Side-chain changes in a minibinder designed against a LytTR family transcriptional regulator

A tryptophan on the face of a β-sheet was the landmark of the site on the target, a LytTR family transcriptional regulator from an Acidobacteriota bacterium. The starting 80-residue minibinder laid its first helix across this face and paired its third strand with the sheet's edge. All structures and binding outcomes described here were predicted by computation, and none came from an experiment.

Target sequence: MRRVLEEVRSAAAPPKYLKRLAVKNASHTFILQTDEIDWIGAAGNYVELHVGRETHLIRERLSHLEQKLDPEKFARVHRSTIVRVERIKTLHPLFNGDYLIVLHTGAKLNASRIYQEKLLSLLTE

Starting binder sequence: HSSSYRLDVEIELKGKTYRLTIEAEGDAINIRADSDEALEVAVELARLIAESGRVPDDHEELRRLVQEAVEKVKAEYAAQ

Structure prediction before any mutation:
């Protein structure tokens, strides 16, 4: 008898990647769409969500957030930095093999050699 | 009870005054700049708060961190 390896999946699969985050401020909780994020920084036990003129600090691990974000839209470029690829204006190679990323907002980010492969692959498709 | 607050702080860059709005709820902090010029200070402030590992619960501590962020941004201008 042949063993069937088919797995029955839910017809209404959940979204594979986060589309929204709840962010609190003193007056209310609002929903941040992930496509509003320009870049994400990290220090200590916090991530910094950079959205236009707003910076939201939340207690989270950068690696946890990375796993939940669409890998076709977000790239880890440094141990402390994730960038939304479509917000990149220019890339400038540096002497040490890193890249300087300049975003449309003028923000300047470092893409280290160890982390840059994914970013470069997304840009050469 | 967990504290929450909102603090508006005026800052000065290159002879002009700008405003940062800082809102805290539990472990979450939102910093809003009123202009692109003030945004550099907001980003630096966020970095300082994250490095401290906790949400400032003293407005005087927060104002001091804001001033430290301003001075760091000014130092970057002077180094160019």
């Amino acid at each position: 008898m042949r063993r069937v390896l088919e797995e029955v999946r839910s017809a209404a699969a959940p979204p594979k990647y986060l589309k929204r985050l709840a962010v609190k401020n003193a007056s209310h909780t609002f929903i941040l769409q992930t496509d509003e994020i320009d870049w994400i920084g990290a220090a200590g036990n916090y991530v910094e969500l950079h959205v236009g003129r707003e910076t939201h600090l939340i207690r989270e691990r950068l690696s946890h957030l990375e796993q939940k974000l669409d890998p076709e839209k977000f790239a880890r470029v440094h141990r402390s930095t994730i960038v939304r690829v479509e917000r990149i204006k220019t890339l400038h190679p540096l002497f040490n093999g890193d890249y300087l990323i300049v975003l449309h907002t003028g923000a300047k980010l470092n893409a280290s050699r160890i982390y840059q492969e994914k970013l470069l692959s997304l840009l050469t498709e | 009870h967990s504290s929450s607050y909102r603090l508006d702080v005026e800052i000065e860059l290159k002879g002009k005054t700008y405003r940062l709005t800082i809102e805290a709820e539990g472990d979450a902090i939102n910093i809003r700049a009123d202009s692109d010029e003030a945004l550099e200070v907001a980003v630096e402030l966020a970095r300082l708060i994250a490095e401290s590992g906790r949400v400032p619960d003293d407005h005087e501590e927060l104002r001091r961190l804001v001033q430290e962020a301003v001075e760091k941004v000014k130092a970057e201008y002077a180094a160019q």

Each design was made from, and compared with, the best binder up to that point, called the parent.

Design 1. Valine in place of Ile31, in the binder's third strand, was disfavored by the calculation. Both residues made a backbone hydrogen bond with target Thr55, so the contacts did not explain the result. The extra carbon of isoleucine may have mattered for packing within the binder.

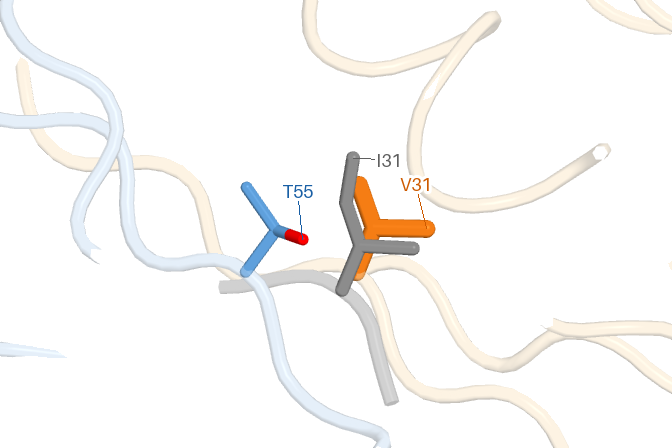
Valine in place of Ile31 beside target Thr55, with the old side chain in gray, the new one in orange and the target residue in blue. Throughout, dashed lines are the polar contacts of just the one model drawn; only those that persist from model to model count as bonds in the text.

Design 2. This design combined lysine in place of Arg6, tyrosine in place of Glu25, leucine in place of Ile29 and leucine in place of Ala50, and the calculation strongly disfavored it. In the parent, Glu25 had rested against target Lys24 and Asn25, Ile29 had paired with target Leu57, and Ala50 had sat on target Ala43 and Tyr46. Binder Arg6 had made no lasting contact. The variant could not be placed reliably on the target. Added bulk at 25 or 50 was a plausible cause, but no change was isolated.

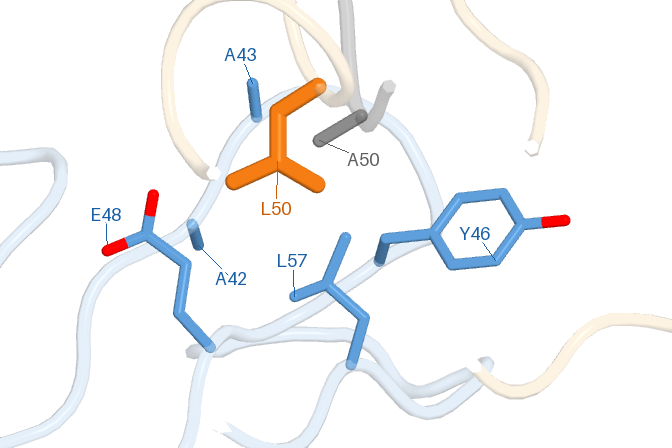
Leucine in place of Ala50, with target Ala43, Tyr46, Glu48 and Leu57.

Design 3. Lysine in place of Ala28, in the third strand, was strongly disfavored. The alanine had packed against target Lys24, and no dependable binding arrangement emerged with lysine. A long, positively charged side chain probably suited this spot poorly because it lay next to another lysine.

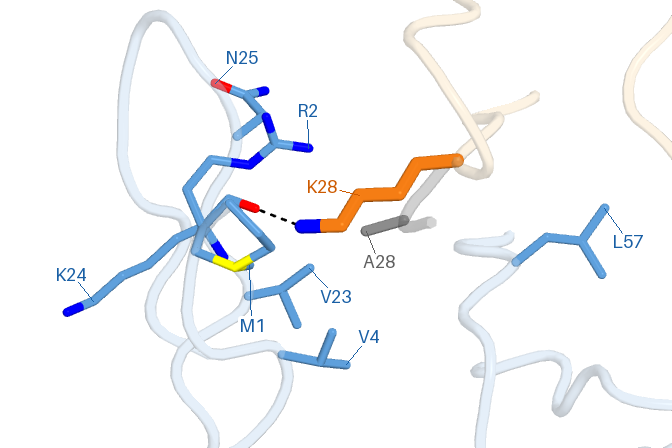
Lysine in place of Ala28, with target Val23, Lys24, Asn25 and Leu57.

Design 4. Glutamate in place of Asp27, valine in place of Ala28, glycine in place of Ala33 and alanine in place of Leu39 were together favored by the calculation, and all were carried forward. Binder Glu27 kept the loop's salt bridge to target Arg59. Val28 met target Val23, Asn25 and Ile58, whereas alanine had met Lys24. Binder Gly33 preserved the backbone hydrogen bond to target Arg53, and Ala39 still leaned on that residue. Elsewhere, binder Glu25 gained hydrogen bonds to target Asn25 and Ser27, while binder Ala46 lost its packing on target Leu57. Valine suits strands and nonpolar neighbors, which may have helped, although the gain belonged to the set as a whole.

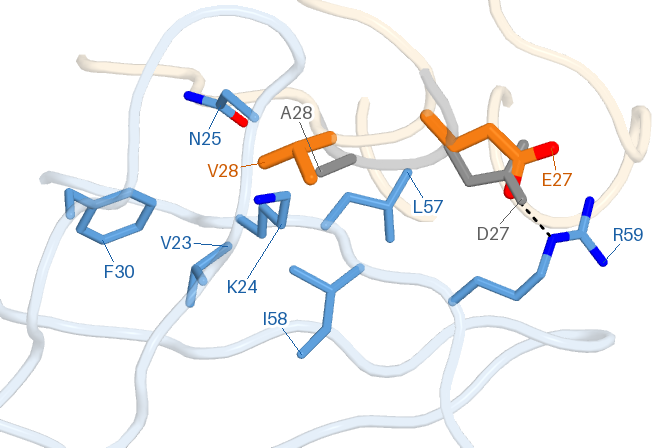
Valine in place of Ala28 and glutamate in place of Asp27, with target Val23, Lys24, Asn25, Ile58 and Arg59.

Design 5. With methionine in place of Ala46, in the first helix, the design was strongly disfavored. The alanine had only grazed target Glu48, Thr55 and Leu57, yet the longer side chain yielded no credible complex. The gap between helix and sheet was probably too shallow for methionine.

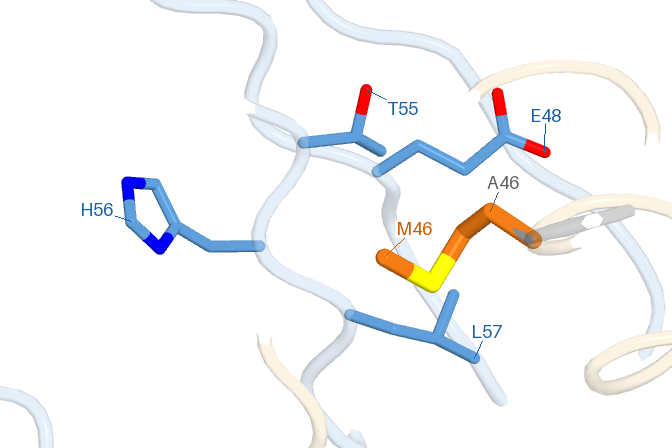
Methionine in place of Ala46, overlaid on the parent's pose, with target Glu48, Thr55, His56 and Leu57.

Design 6. The changes were tyrosine in place of Glu25, alanine in place of Val28, glutamate in place of Asp36 and leucine in place of Ala39. The calculation disfavored them heavily and left the binder's position uncertain. They removed the carboxylate that had bonded to target Asn25 and Ser27, trimmed the side chain facing target Val23 and Ile58, and enlarged the helix residues next to target Arg53. Tyrosine at 25, shared with design 2, was a suspect but was never tested alone.

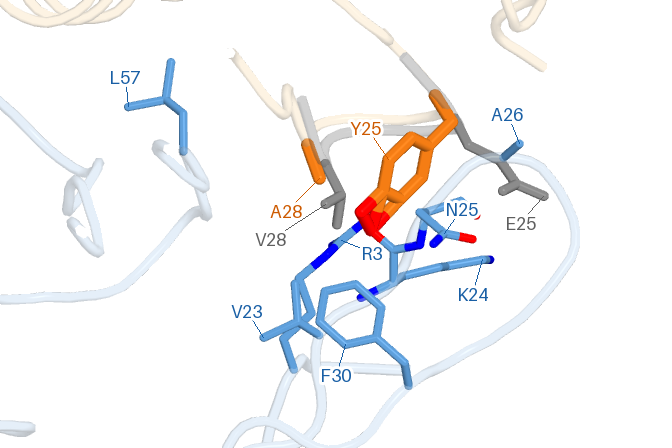
Tyrosine in place of Glu25 and alanine in place of Val28, with target Val23, Lys24, Asn25 and Ala26.

Design 7. Alanine in place of Ile29 was favored by the calculation and entered the parent. The smaller residue kept both the backbone hydrogen bond and the packing with target Leu57. Binder Val55 came to rest on target Tyr46, while binder Glu25 lost its hydrogen bond to target Asn25, and binder Val28 drew away from target Val23 and Ile58. Strand pairing did not need a large side chain here, and removing bulk may have let the binder settle differently on the sheet.

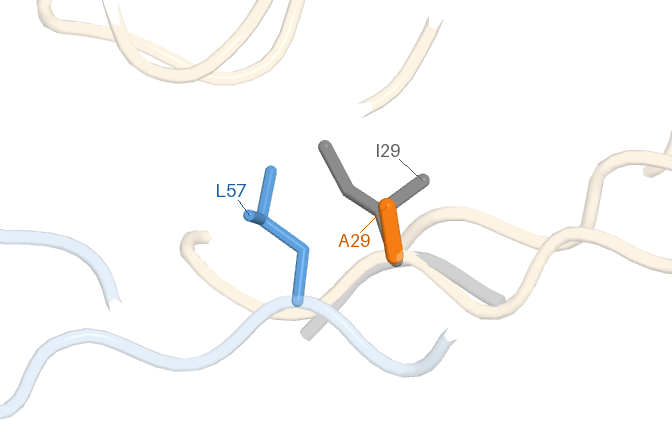
Alanine in place of Ile29, with target Leu57.

Design 8. Tyrosine in place of Ser3 was neither favored nor disfavored, and the parent stood. Neither residue made persistent contact with the target from this loop near the binder's amino terminus, consistent with the neutral result.

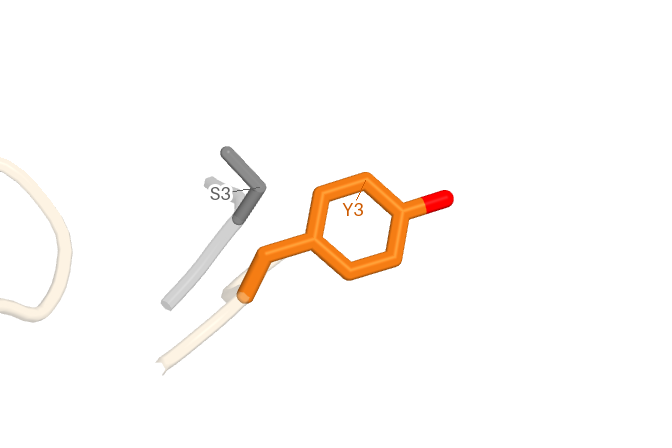
Tyrosine in place of Ser3, with no target residue near enough to be drawn.

Design 9. Tryptophan in place of Glu25, arginine in place of Asp34, asparagine in place of Asp36 and asparagine in place of Arg47 made a strongly disfavored combination. No reliable complex was predicted. In the parent, Glu25 had hydrogen-bonded to the backbone of target Ala26 and Ser27, an acceptor role that an indole ring cannot fill. Binder Asp36 had formed a salt bridge with target Arg53, and binder Asp34 had lain close by, so those changes removed negative charge and added positive charge near an arginine. Binder Arg47 had only brushed the sheet. Either bulk or charge could have been responsible.

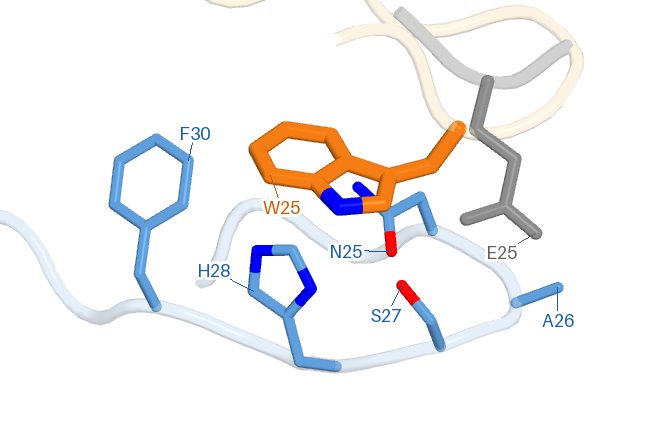
Tryptophan in place of Glu25, overlaid on the parent's pose, with target Asn25, Ala26 and Ser27.

Design 10. Isoleucine in place of Arg54, in a binder loop, was disfavored by the calculation. Old and new side chains alike made only glancing contact with target Tyr46, and the interface offered no clear reason for the difference.

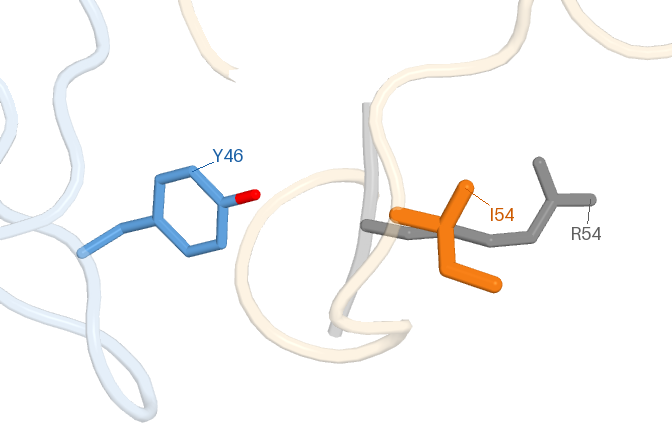
Isoleucine in place of Arg54, with target Tyr46.

Design 11. Glycine in place of Ala50, in the first helix, gave a favored design that became the parent. The alanine had packed against target Ala43 and Tyr46, whereas glycine lightly skimmed these residues along with target Gly44, Asn45 and Leu57. Glycine usually costs a helix some stability, so the result suggested that clearance mattered more here than the packing of a methyl group.

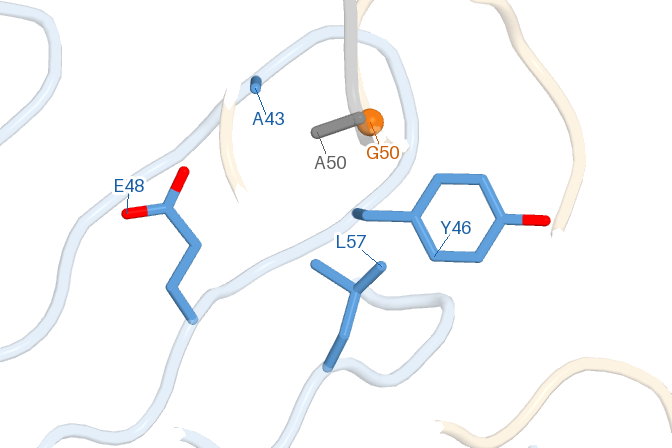
Glycine in place of Ala50, with target Ala43, Tyr46, Glu48 and Leu57.

Design 12. This design carried alanine in place of Val28, glutamate in place of Asp34, tyrosine in place of Ser35 and glycine in place of Val43, and it was disfavored. In this parent, Val28 had packed against target Val4 and Val23, and Val43 against target Trp39 and His50. Their smaller replacements scarcely reached the target. Binder Glu34 added a backbone hydrogen bond to target Arg53, while position 35 stayed peripheral. Lost nonpolar packing was the likeliest explanation, though the two valines' contributions could not be separated.

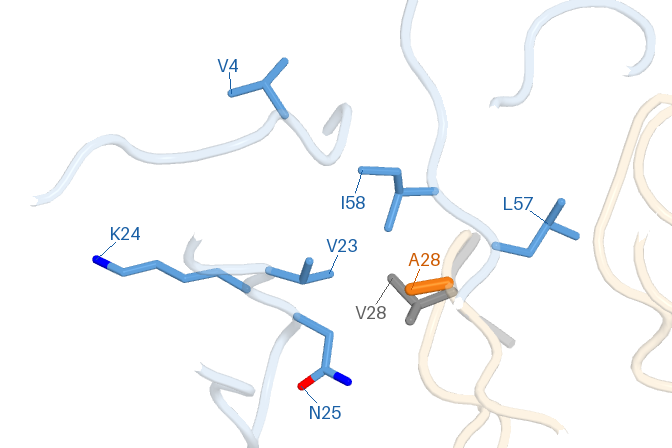
Alanine in place of Val28, with target Val4, Val23, Leu57 and Ile58.

Design 13. Threonine in place of Asn30, in the third strand, was favored by the calculation and retained. Like asparagine, it lay against target His56 and hydrogen-bonded to it. On either side, binder Val28 regained its packing on target Ile58, and binder Arg32 recovered a salt bridge with target Glu54. Threonine is β-branched and prefers strands more than asparagine does, so it may have steadied the paired segment while preserving the polar contact.

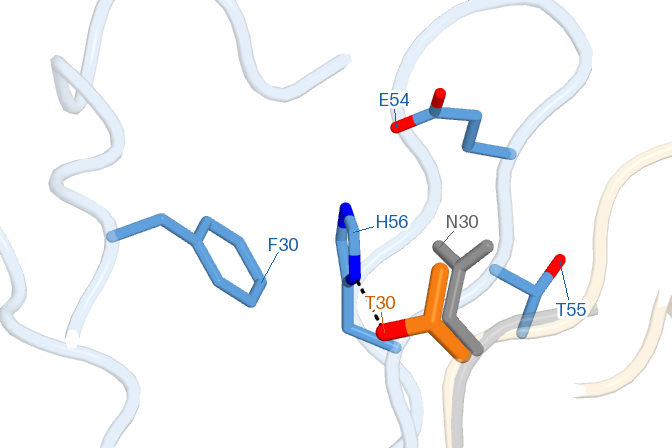
Threonine in place of Asn30, with target Phe30, Glu54, Thr55 and His56.

Design 14. Aspartate in place of Glu25, in the second strand, left the calculation indifferent and was not kept. The shorter acid still lay against target Asn25 and Ala26 and bonded to the Ala26 backbone, but no longer bonded to target Ser27. Binder Glu27 also lost its packing on target Arg59. Either carboxylate therefore seemed adequate beside this target loop.

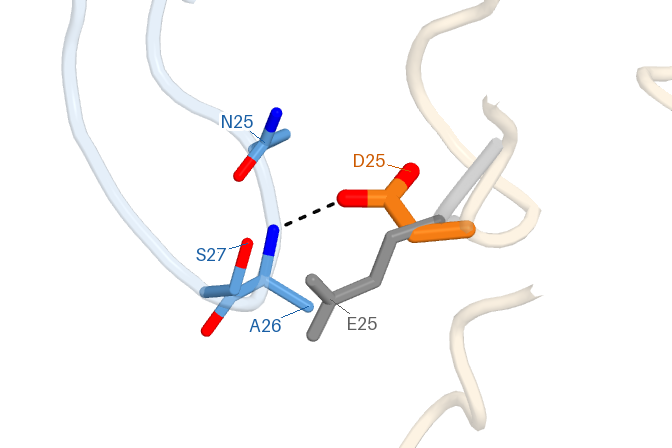
Aspartate in place of Glu25, with target Asn25, Ala26 and Ser27.

Design 15. Arginine in place of Glu27, glutamine in place of Arg47, serine in place of Gly50 and threonine in place of Glu51 were jointly disfavored by a wide margin. Binder Glu27 had formed a salt bridge with target Arg59 and a hydrogen bond with target Tyr46. Arginine lost both and put a like charge beside Arg59. Binder Ser50 met target Ala43 and bonded to target Glu48, while binder positions 47 and 51 remained marginal. Binder Glu23 and Ala29 gained contacts, but Glu25 lost its bonds to the target backbone and Val28 left target Ile58. Charge repulsion was the most evident liability, although it was not tested separately.

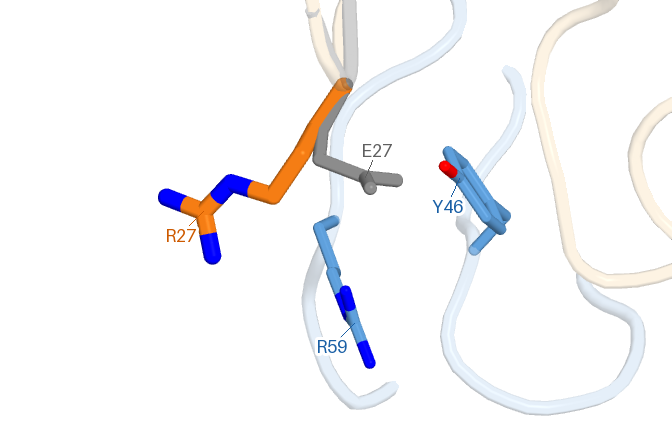
Arginine in place of Glu27, with target Tyr46 and Arg59.

Design 16. Methionine in place of Arg47, in the first helix, was disfavored. The arginine had only skirted target Ala43 and Glu48, and methionine made a backbone hydrogen bond to Glu48. Because this arginine had formed a salt bridge with Glu48 in the starting design, loss of a lingering charge attraction may have outweighed the new bond.

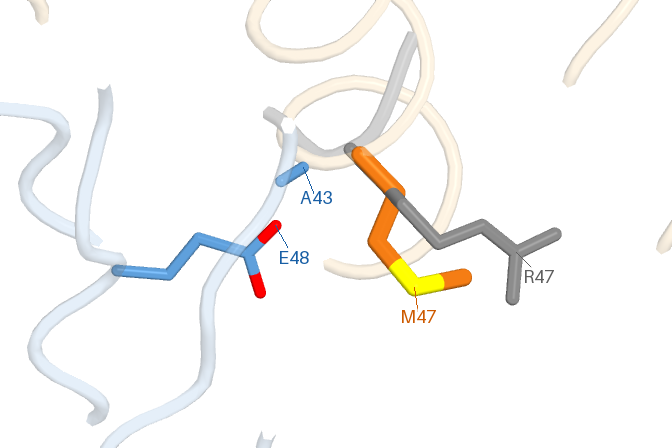
Methionine in place of Arg47, with target Ala43 and Glu48.

Design 17. With glutamate in place of Asp34, in the loop after the third strand, the design came out about level with the parent and was not adopted. Glutamate made a backbone hydrogen bond to target Arg53, which aspartate had hardly contacted, but binder Val28 lost its packing on target Ile58. The neutral result suggested that the other changes had caused the decline in design 12.

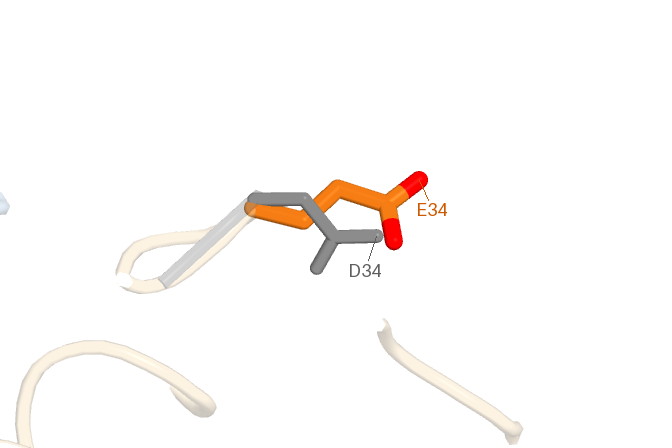
Glutamate in place of Asp34, with no target residue near enough to be drawn.

Design 13 was the best overall. The calculation strongly favored it over the starting binder and predicted its interface with confidence. Its accumulated changes were Glu27, Val28, Ala29, Thr30, Gly33, Ala39 and Gly50.

Final binder sequence: HSSSYRLDVEIELKGKTYRLTIEAEGEVATIRGDSDEAAEVAVELARLIGESGRVPDDHEELRRLVQEAVEKVKAEYAAQ

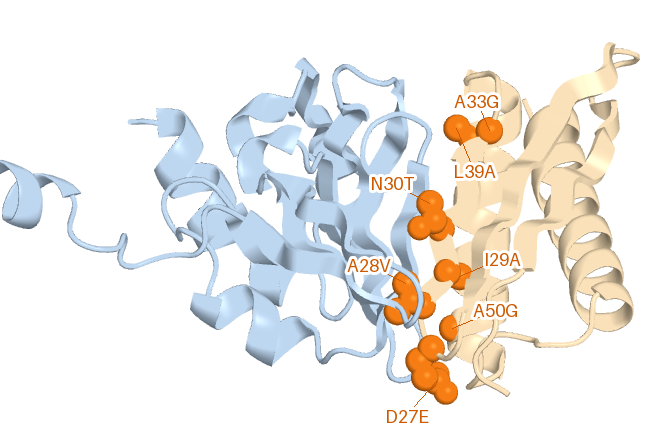
The whole final complex, with the target in pale blue, the binder in pale orange and side chains that differ from the start as orange spheres.

Against this target, the predictions favored a binder strand whose residues 29, 31 and 33 paired through the backbone with target Leu57, Thr55 and Arg53. Along that strand, they preferred alanine to isoleucine at 29, threonine to asparagine at 30 opposite target His56, and isoleucine to valine at 31. Valines at binder positions 28 and 43 supplied nonpolar packing, the first on target Ile58 and the second on target Trp39 and His50. Complementary polar groups surrounded this core: an acid at 25 for the target's Ala26–Ser27 loop, acids at 27 and 36 for target Arg59 and Arg53, and arginines at 32 and 47 near target Glu54 and Glu48. Where the helix crossed the sheet, very small residues were favored, with alanine at 46 and glycine at 50.

Single changes argued against lysine at 28, methionine at 46 or 47, and isoleucine at 54. On the weaker evidence of combined changes, the predictions also disfavored aromatic residues at 25, positive charge facing the target's arginines, and trimming the valines at 28 and 43.